The target is a DUF1330 domain-containing protein from Pseudomonadota.

Target sequence: MVAFSPDALSAFLDADDTSAIVMLNLIRFEPDAGRERYHRYLRMAEPILARFGAGIVFSGDGLPVLTSGQAQAWDAVTLVQYPNRAAFKHMIADAEYQRAFEVGRSAITDIVLQPFNGISL

Starting binder sequence: NKKMTKQEELDEALEKVKELGDEFLKEVEKIGLENVSDKEMKELVFNYGLIVKYKDDPKLARFLAMLFISNAKKVIKRLKELIKEKKQ

Co-folded model of the target and the binder:
Amino acid sequence: MVAFSPDALSAFLDADDTSAIVMLNLIRFEPDAGRERYHRYLRMAEPILARFGAGIVFSGDGLPVLTSGQAQAWDAVTLVQYPNRAAFKHMIADAEYQRAFEVGRSAITDIVLQPFNGISL
Amino acid sequence: NKKMTKQEELDEALEKVKELGDEFLKEVEKIGLENVSDKEMKELVFNYGLIVKYKDDPKLARFLAMLFISNAKKVIKRLKELIKEKKQ
Repeated sequence: MVAFSPDALSAFLDADDTSAIVMLNLIRFEPDAGRERYHRYLRMAEPILARFGAGIVFSGDGLPVLTSGQAQAWDAVTLVQYPNRAAFKHMIADAEYQRAFEVGRSAITDIVLQPFNGISL
Repeated sequence: NKKMTKQEELDEALEKVKELGDEFLKEVEKIGLENVSDKEMKELVFNYGLIVKYKDDPKLARFLAMLFISNAKKVIKRLKELIKEKKQ
């Protein structure tokens, strides 16, 4: 199921911070055609993200995990760049995105959704 | 009916949220609260709290209501299947 932490989501959305972020999506697929539906969702979402100045900077299917102590790998990763938190907030409120998300939600048993600040190297 | 306002779309979703909340409680009365996992309960309660928190932002609140509707339907379906199994 897709479920937000109330404290984490509200702190993120309501913060007075305009810095760009990268959103990590780690996905575990529904067994019945989840991969195909997730990929369809990504294709639907990509032009919508662009309307908000955002974009997919990487998406990939998982290979077996290399470290010990973890019995199950993630099935996919998608990294999405947003110019700011407001872009993310406005995107999830967008009616076209919400229609695409119905497809994506149907494909997902487990998700990590975690924003990251970029660092200067 | 060319287009609904964003508030009207939210109000429609909130009616469904209420219906599913009531239906969830009815199924819990039949089988007992111990048959709802802590994770399921926390996710539904937290999701509802977010809808209320963002009620003055209809587009965002509608997104959160959509999540609640989806999650509640899954829990209700699981509870109904469990009730059916226990009657056999």

All structures and binding effects here are computed rather than measured, so experiments might show something different.

The first step puts isoleucine in place of Phe46, in helix 2 of the binder. The predicted effect on affinity is detrimental. Phe46 rests against the target's Pro6, whereas the isoleucine variant cannot be placed reliably on the target. A side chain that branches close to the backbone may fit this spot poorly. The starting design remains the baseline, the best design so far and the one on which the next swap is made.

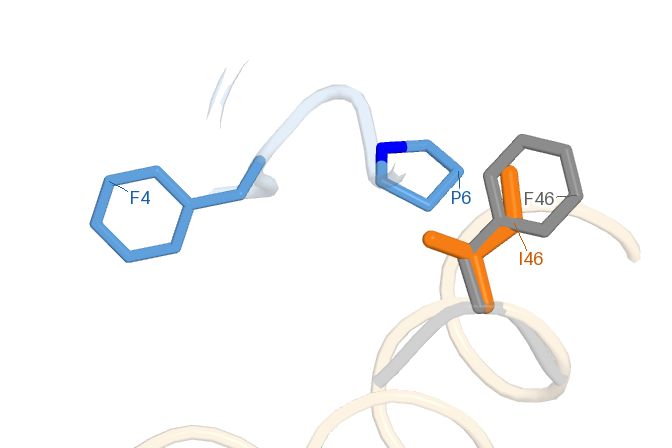
Isoleucine in place of binder Phe46, with the old side chain gray, the new one orange, and target Phe4 and Pro6 blue. Each close-up shows one of several predicted models, with close polar atoms joined by dashes; the discussion ignores those that don't recur across predictions.

The second step puts glutamine in place of both Tyr54 in helix 2 and Arg62 in helix 3. Owing to these swaps, the modelled complex weakens. Tyr54 lies against the target's Ser10 and Asp14 and hydrogen-bonds to the latter, while Arg62 hydrogen-bonds to the target's Gln98. Glutamine can form such bonds but has less reach than either. The variant's position is uncertain, and the loss cannot be assigned to one swap. Neither is kept.

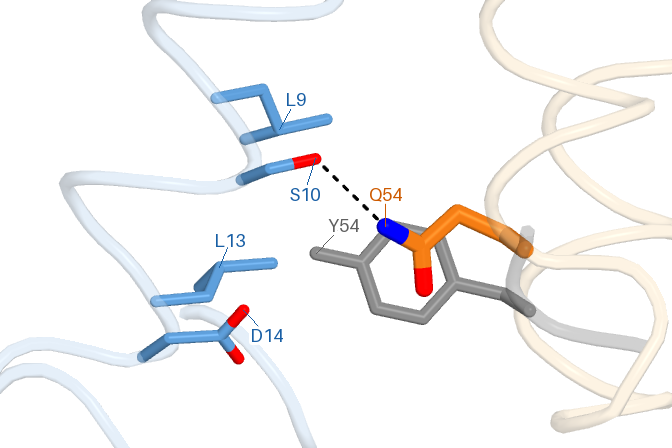
Glutamine in place of binder Tyr54, beside target Leu9, Ser10, Leu13 and Asp14.

The third step, asparagine in place of Asp57 in a binder loop, is predicted to spare affinity for the target. Both side chains only graze the target's Lys89, which suggests that the negative charge contributes little here. The baseline keeps Asp57.

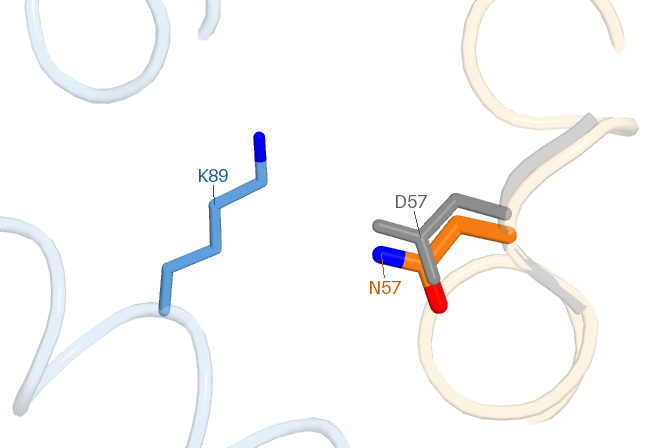
Asparagine in place of binder Asp57, near target Lys89.

The fourth step puts threonine in place of Tyr54, and in the model the change seems to hurt. No dependable arrangement of the complex emerges. Threonine retains a hydroxyl group, but it is probably too short to cover the target's Ser10 and Asp14 as the tyrosine ring does. Tyr54 stays.

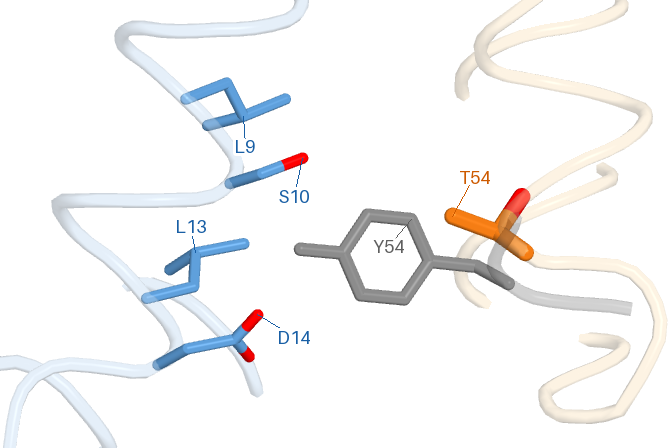
Threonine in place of binder Tyr54, with target Leu9, Ser10, Leu13 and Asp14.

The fifth step puts glutamate in place of Tyr54. In silico, this should lower affinity for the target. The new contacts are again uncertain. Glutamate could be repelled by the target's Asp14, but neutral threonine also fares poorly, so loss of the ring is the simpler shared explanation. The baseline is unchanged.

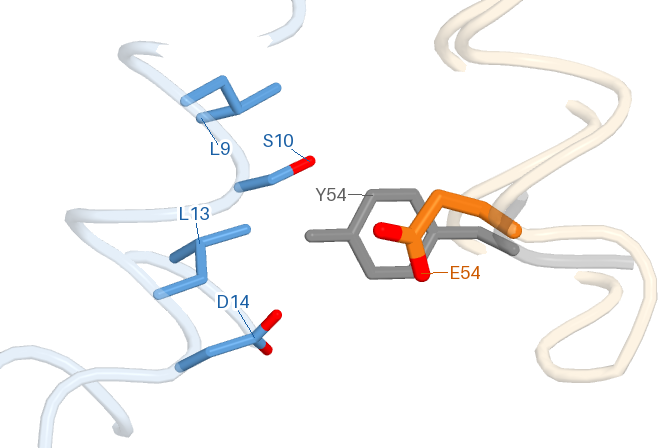
Glutamate in place of binder Tyr54, with target Leu9, Ser10, Leu13 and Asp14.

In the sixth step, the variant with valine in place of Leu50, in helix 2, is predicted to associate about as readily as the baseline. Leucine touches the target's Pro6 and Leu9, while the shorter valine reaches only Pro6. The hydrogen bond from binder Tyr54 to target Asp14 also disappears, suggesting that tyrosine's value lies more in its packing than in that bond. With no gain, Leu50 is retained.

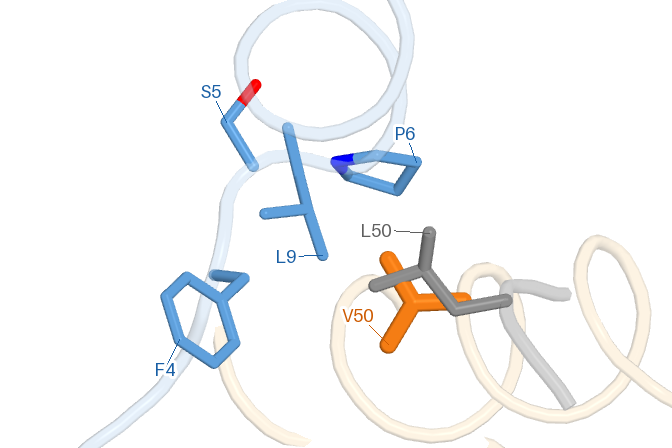
Valine in place of binder Leu50, near target Phe4, Ser5, Pro6 and Leu9.

The seventh step puts aspartate in place of Phe46. The predicted effect on affinity is strongly beneficial. Aspartate sits against the target's Pro6 just as phenylalanine does, and elsewhere binder Glu40 gains contact with target Met1. These contacts hardly explain so large a gain. One possibility is that the position is partly exposed to water and suits a small, charged group better than a hydrophobic one. The Asp46 variant becomes the baseline.

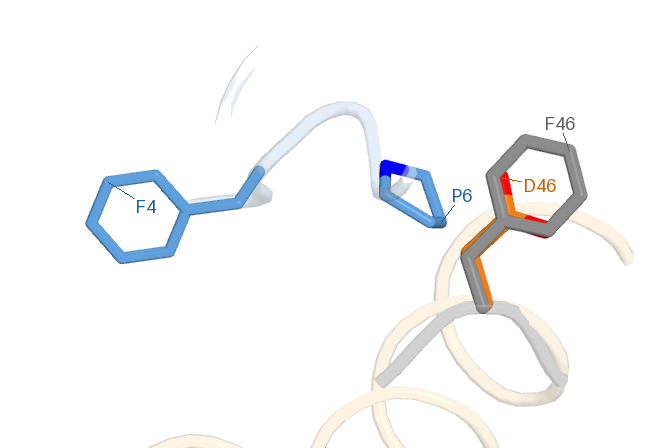
Aspartate in place of binder Phe46, beside target Phe4 and Pro6.

The eighth step puts phenylalanine in place of Leu64, in helix 3. Owing to this swap, the modelled complex strengthens. In the baseline, leucine only brushes the target's Phe4 and Leu9, but the larger ring packs against both, apparently filling a hydrophobic gap. Binder Asn47 also settles against target Ala3 and hydrogen-bonds to the backbone of target Val2 and Phe4, so the benefit may extend beyond the ring itself. Phe64 is carried forward with Asp46.

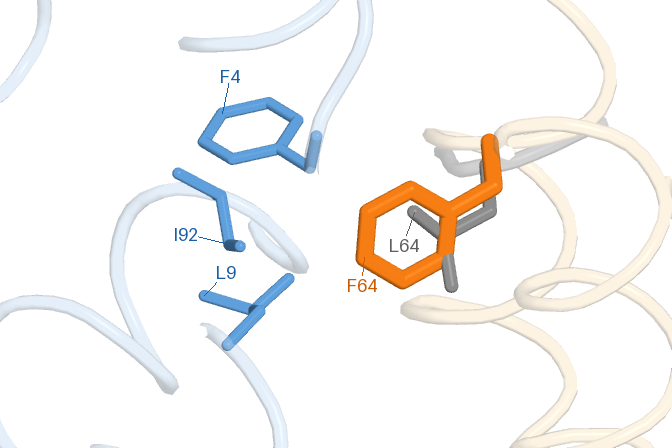
Phenylalanine in place of binder Leu64, among target Phe4, Leu9 and Ile92.

The ninth step, aspartate in place of Leu60 in helix 3, severely compromises predicted affinity for the target. Leucine lies against the target's Lys89 and Ile92, and the variant has no trustworthy bound position. A nearby lysine might seem a good partner for aspartate, but much of a lysine side chain is hydrocarbon. The swap probably removes nonpolar packing and presses a charge against Ile92. Leu60 stays.

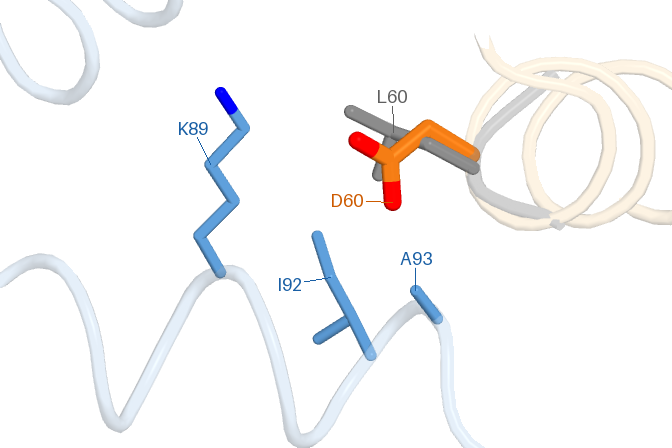
Aspartate in place of binder Leu60, overlaid on the earlier design's pose, with target Lys89, Ile92 and Ala93.

The tenth step puts leucine in place of Asp46, and in the model the change seems to hurt greatly. Contact with target Pro6 persists. Binder Met66 gains a backbone hydrogen bond with target Arg105, while binder Asn47 loses its bond to the backbone of target Phe4. Leucine, phenylalanine and aspartate all reach Pro6, so the preference for aspartate likely reflects its polarity or size more than that contact. Asp46 is retained.

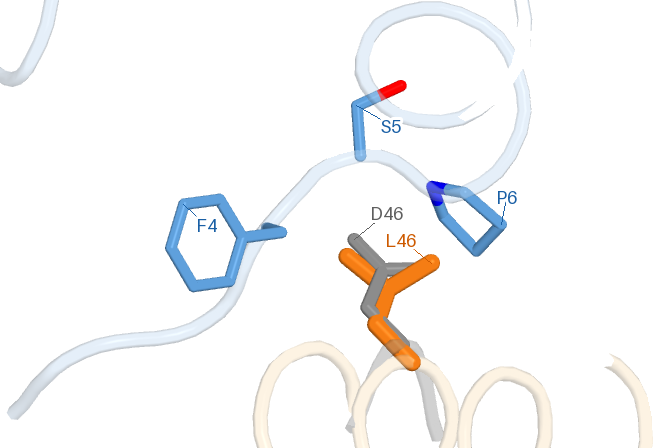
Leucine in place of binder Asp46, beside target Phe4, Ser5 and Pro6.

The eleventh step puts glutamate in place of Lys53, in helix 2. In silico, this should sharply lower affinity for the target. Lysine rests on the target's Ser10. Glutamate hydrogen-bonds to that serine, but also brings a negative charge close to the target's Asp7. The repulsion plausibly outweighs the new bond, and the baseline keeps Lys53.

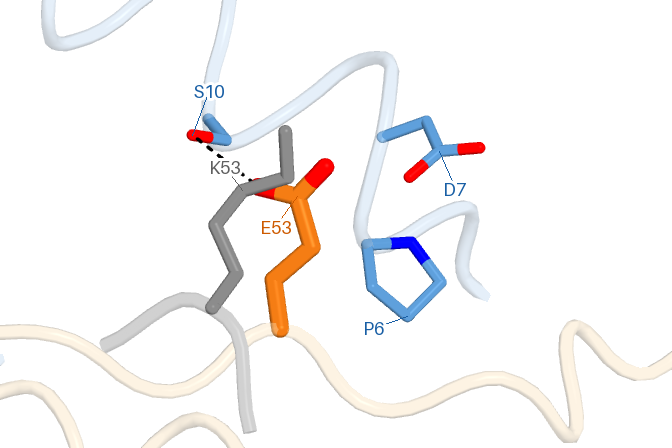
Glutamate in place of binder Lys53, near target Pro6, Asp7 and Ser10.

In the twelfth step, the variant with isoleucine in place of Lys59, in helix 3, is predicted to associate far less readily than the baseline. Both residues touch target Ala93 and make a backbone hydrogen bond with target Gln98, so the differences lie elsewhere. Binder Leu60 loses contact with target Lys89, and binder Arg62 and Ser70 lose their hydrogen bonds to target Gln98 and Arg105, respectively. Binder Lys74 gains a bond to the backbone of target Ile108. The branched side chain may shift how the whole helix sits. The swap is dropped.

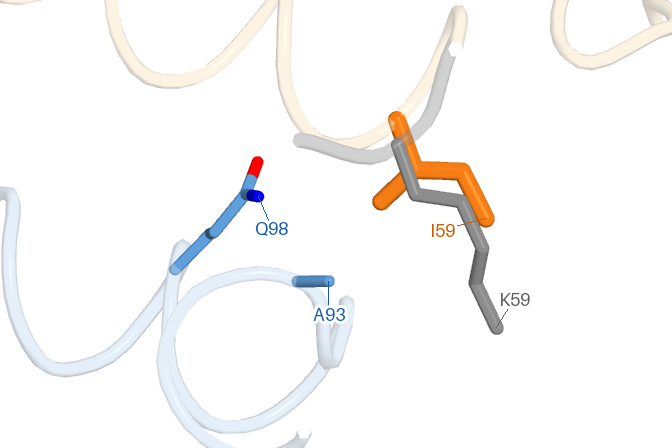
Isoleucine in place of binder Lys59, with target Ala93 and Gln98.

The thirteenth step puts lysine in place of Leu67, in helix 3. The predicted effect on affinity is strongly detrimental. Leucine nestles among the target's Val2, Phe4 and Phe101, whereas the lysine variant finds no convincing placement. Burying a charge in this nonpolar patch would mean stripping away its water with little in return, a likely reason for the loss. Leu67 stays.

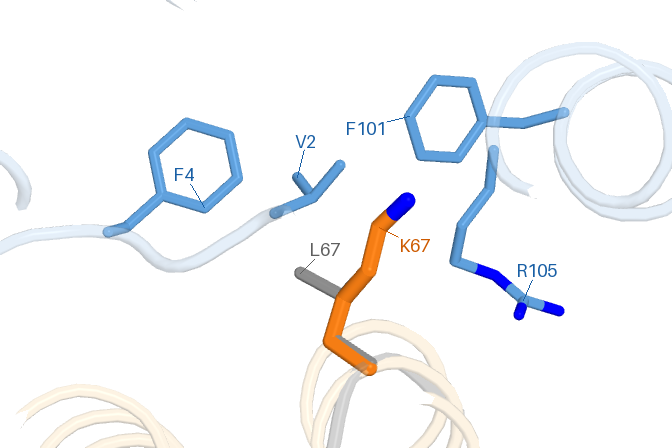
Lysine in place of binder Leu67, overlaid on the earlier design's pose, with target Val2, Phe4, Phe101 and Arg105.

The fourteenth step puts leucine in place of Asn71, in helix 3. Owing to this swap, the modelled complex weakens. Both side chains touch target Met1, but only the asparagine amide can hydrogen-bond to the backbone of target Val2. Binder Asn47 also loses its contact with target Ala3 and its bonds to the target backbone. The two asparagines may work together to hold the target's N-terminal segment. Asn71 is retained.

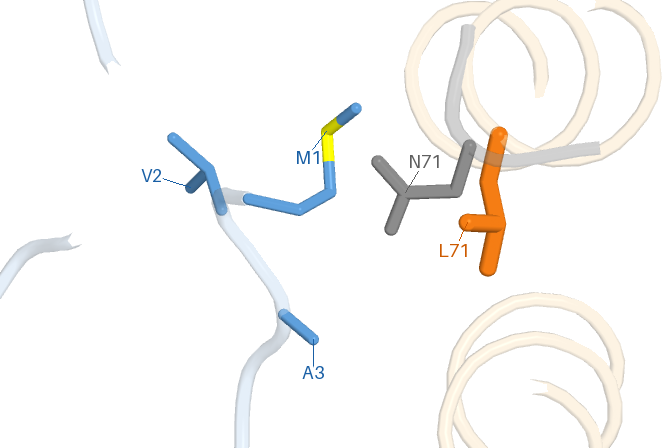
Leucine in place of binder Asn71, beside target Met1, Val2 and Ala3.

The fifteenth step combines phenylalanine in place of Asp46 with valine in place of Ser70, in helix 3. The pair severely compromises predicted affinity for the target. Position 46 still meets target Pro6. Valine keeps serine's contact with target Arg105 but, lacking a hydroxyl, loses the hydrogen bond. Binder Asn47 again lets go of target Val2, Ala3 and Phe4. The seventh step suggests that losing aspartate contributes, but valine's share is unknown. Neither swap is kept.

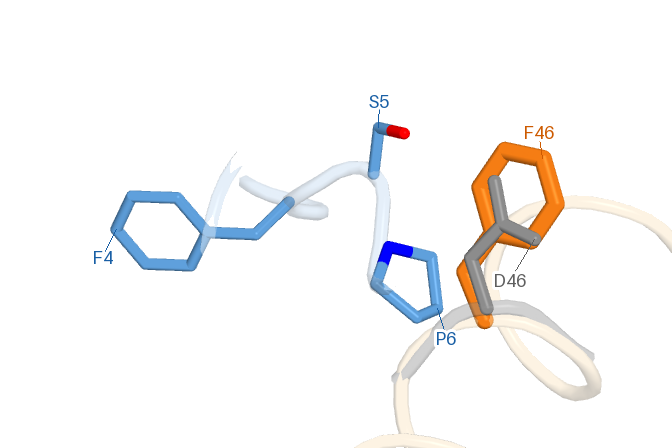
Phenylalanine in place of binder Asp46, with target Phe4, Ser5 and Pro6.

The sixteenth step puts glycine in place of Lys59 and lysine in place of Arg62. In the model, the combined change seems to help. Glycine gives up contact with target Ala93 but keeps the backbone hydrogen bond with target Gln98, while Lys62 only skims Gln98, to which arginine was hydrogen-bonded. Binder Met66 now lies against target Gln98 and Glu102, although binder Asn47 loses its bond to the backbone of target Phe4. Smaller side chains may let helix 3 settle more favorably, but neither swap can be credited alone. Both enter the baseline.

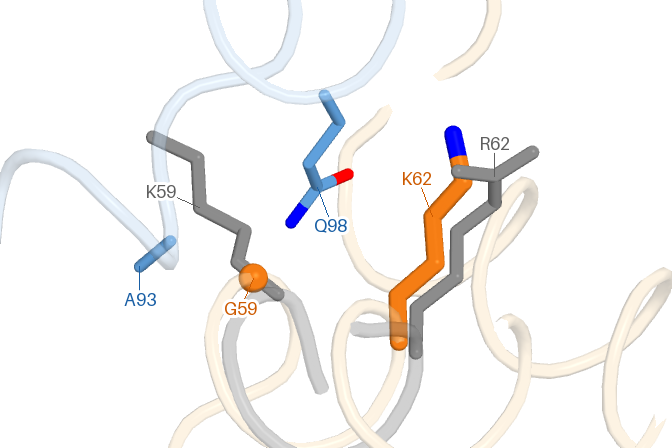
Glycine in place of binder Lys59 and lysine in place of binder Arg62, near target Ala93 and Gln98.

The seventeenth step puts phenylalanine in place of Asp46, this time alone. In silico, this should lower affinity for the target. Contact with target Pro6 remains, and binder Tyr54 gains contact with target Leu13. However, binder Asn47 parts from target Val2 and Ala3, and binder Leu50 from target Phe4. The ring may disturb the fit of helix 2 along the N-terminal segment. Asp46 stays.

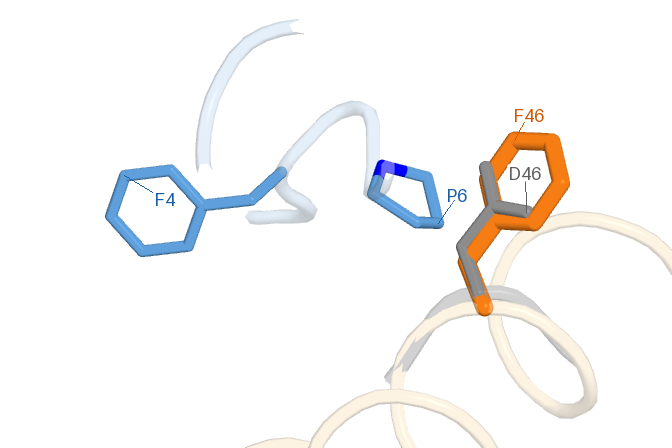
Phenylalanine in place of binder Asp46, beside target Phe4 and Pro6.

In the eighteenth step, the variant with lysine in place of Gly59 and valine in place of Ser70 is predicted to associate less readily than the baseline. Lysine regains contact with target Ala93, valine forfeits the hydrogen bond to target Arg105, and binder Met66 comes away from target Gln98 and Glu102. Either swap could be responsible, and neither is kept.

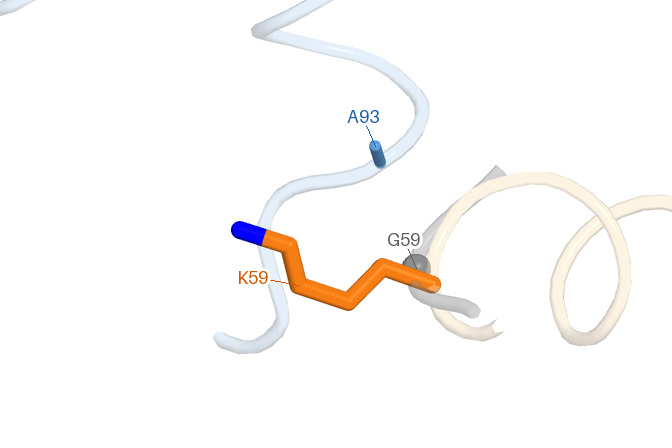
Lysine in place of binder Gly59, near target Ala93.

The best design overall is that of the sixteenth step. It carries aspartate in place of Phe46, glycine in place of Lys59, lysine in place of Arg62 and phenylalanine in place of Leu64. It is predicted to bind far better than the starting design, and its interface is modelled with confidence.

Final binder sequence: NKKMTKQEELDEALEKVKELGDEFLKEVEKIGLENVSDKEMKELVDNYGLIVKYKDDPGLAKFFAMLFISNAKKVIKRLKELIKEKKQ

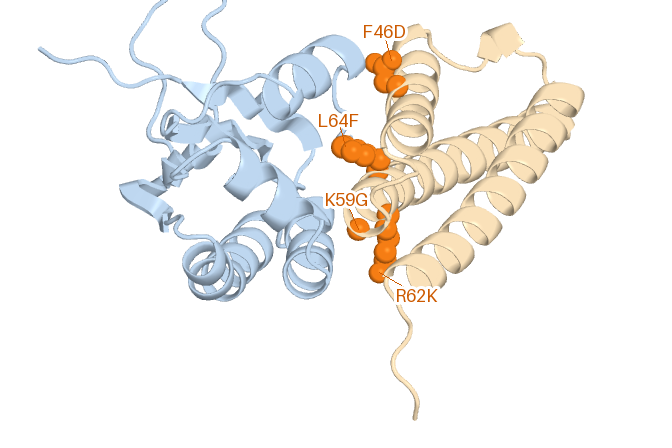
The whole final complex, with the target pale blue, the binder pale orange and the side chains that differ from the start as orange spheres.

For this target, the predictions favor a hydrophobic center built around the target's Phe4. Binder Leu50, Phe63, Phe64 and Leu67 all touch that residue, while Leu60 and Phe63 cover target Ile92. An aromatic ring does better than leucine at binder position 64, and position 50 tolerates valine where it is tried. The charged residues tried at positions 60 and 67 are strongly disfavored.

Around that center, the predictions favor polar side chains matched to their neighbors. The clearest preference is for aspartate over hydrophobic residues at binder position 46, beside target Pro6. Binder Asn47 and Asn71 supply amides that bond to the backbone of target Val2. Binder Ser70 hydrogen-bonds to target Arg105, and binder Lys74 forms a salt bridge with target Glu30, though neither is tested alone. Gly59 and Lys62 are favored as a pair near target Gln98. Tyrosine outperforms the replacements tried at binder position 54, although it is not among the main contacts of the final complex. The predictions argue against a negative charge at binder position 53, near target Asp7, against isoleucine at position 59, and against trading the amide of Asn71 for a purely hydrophobic side chain.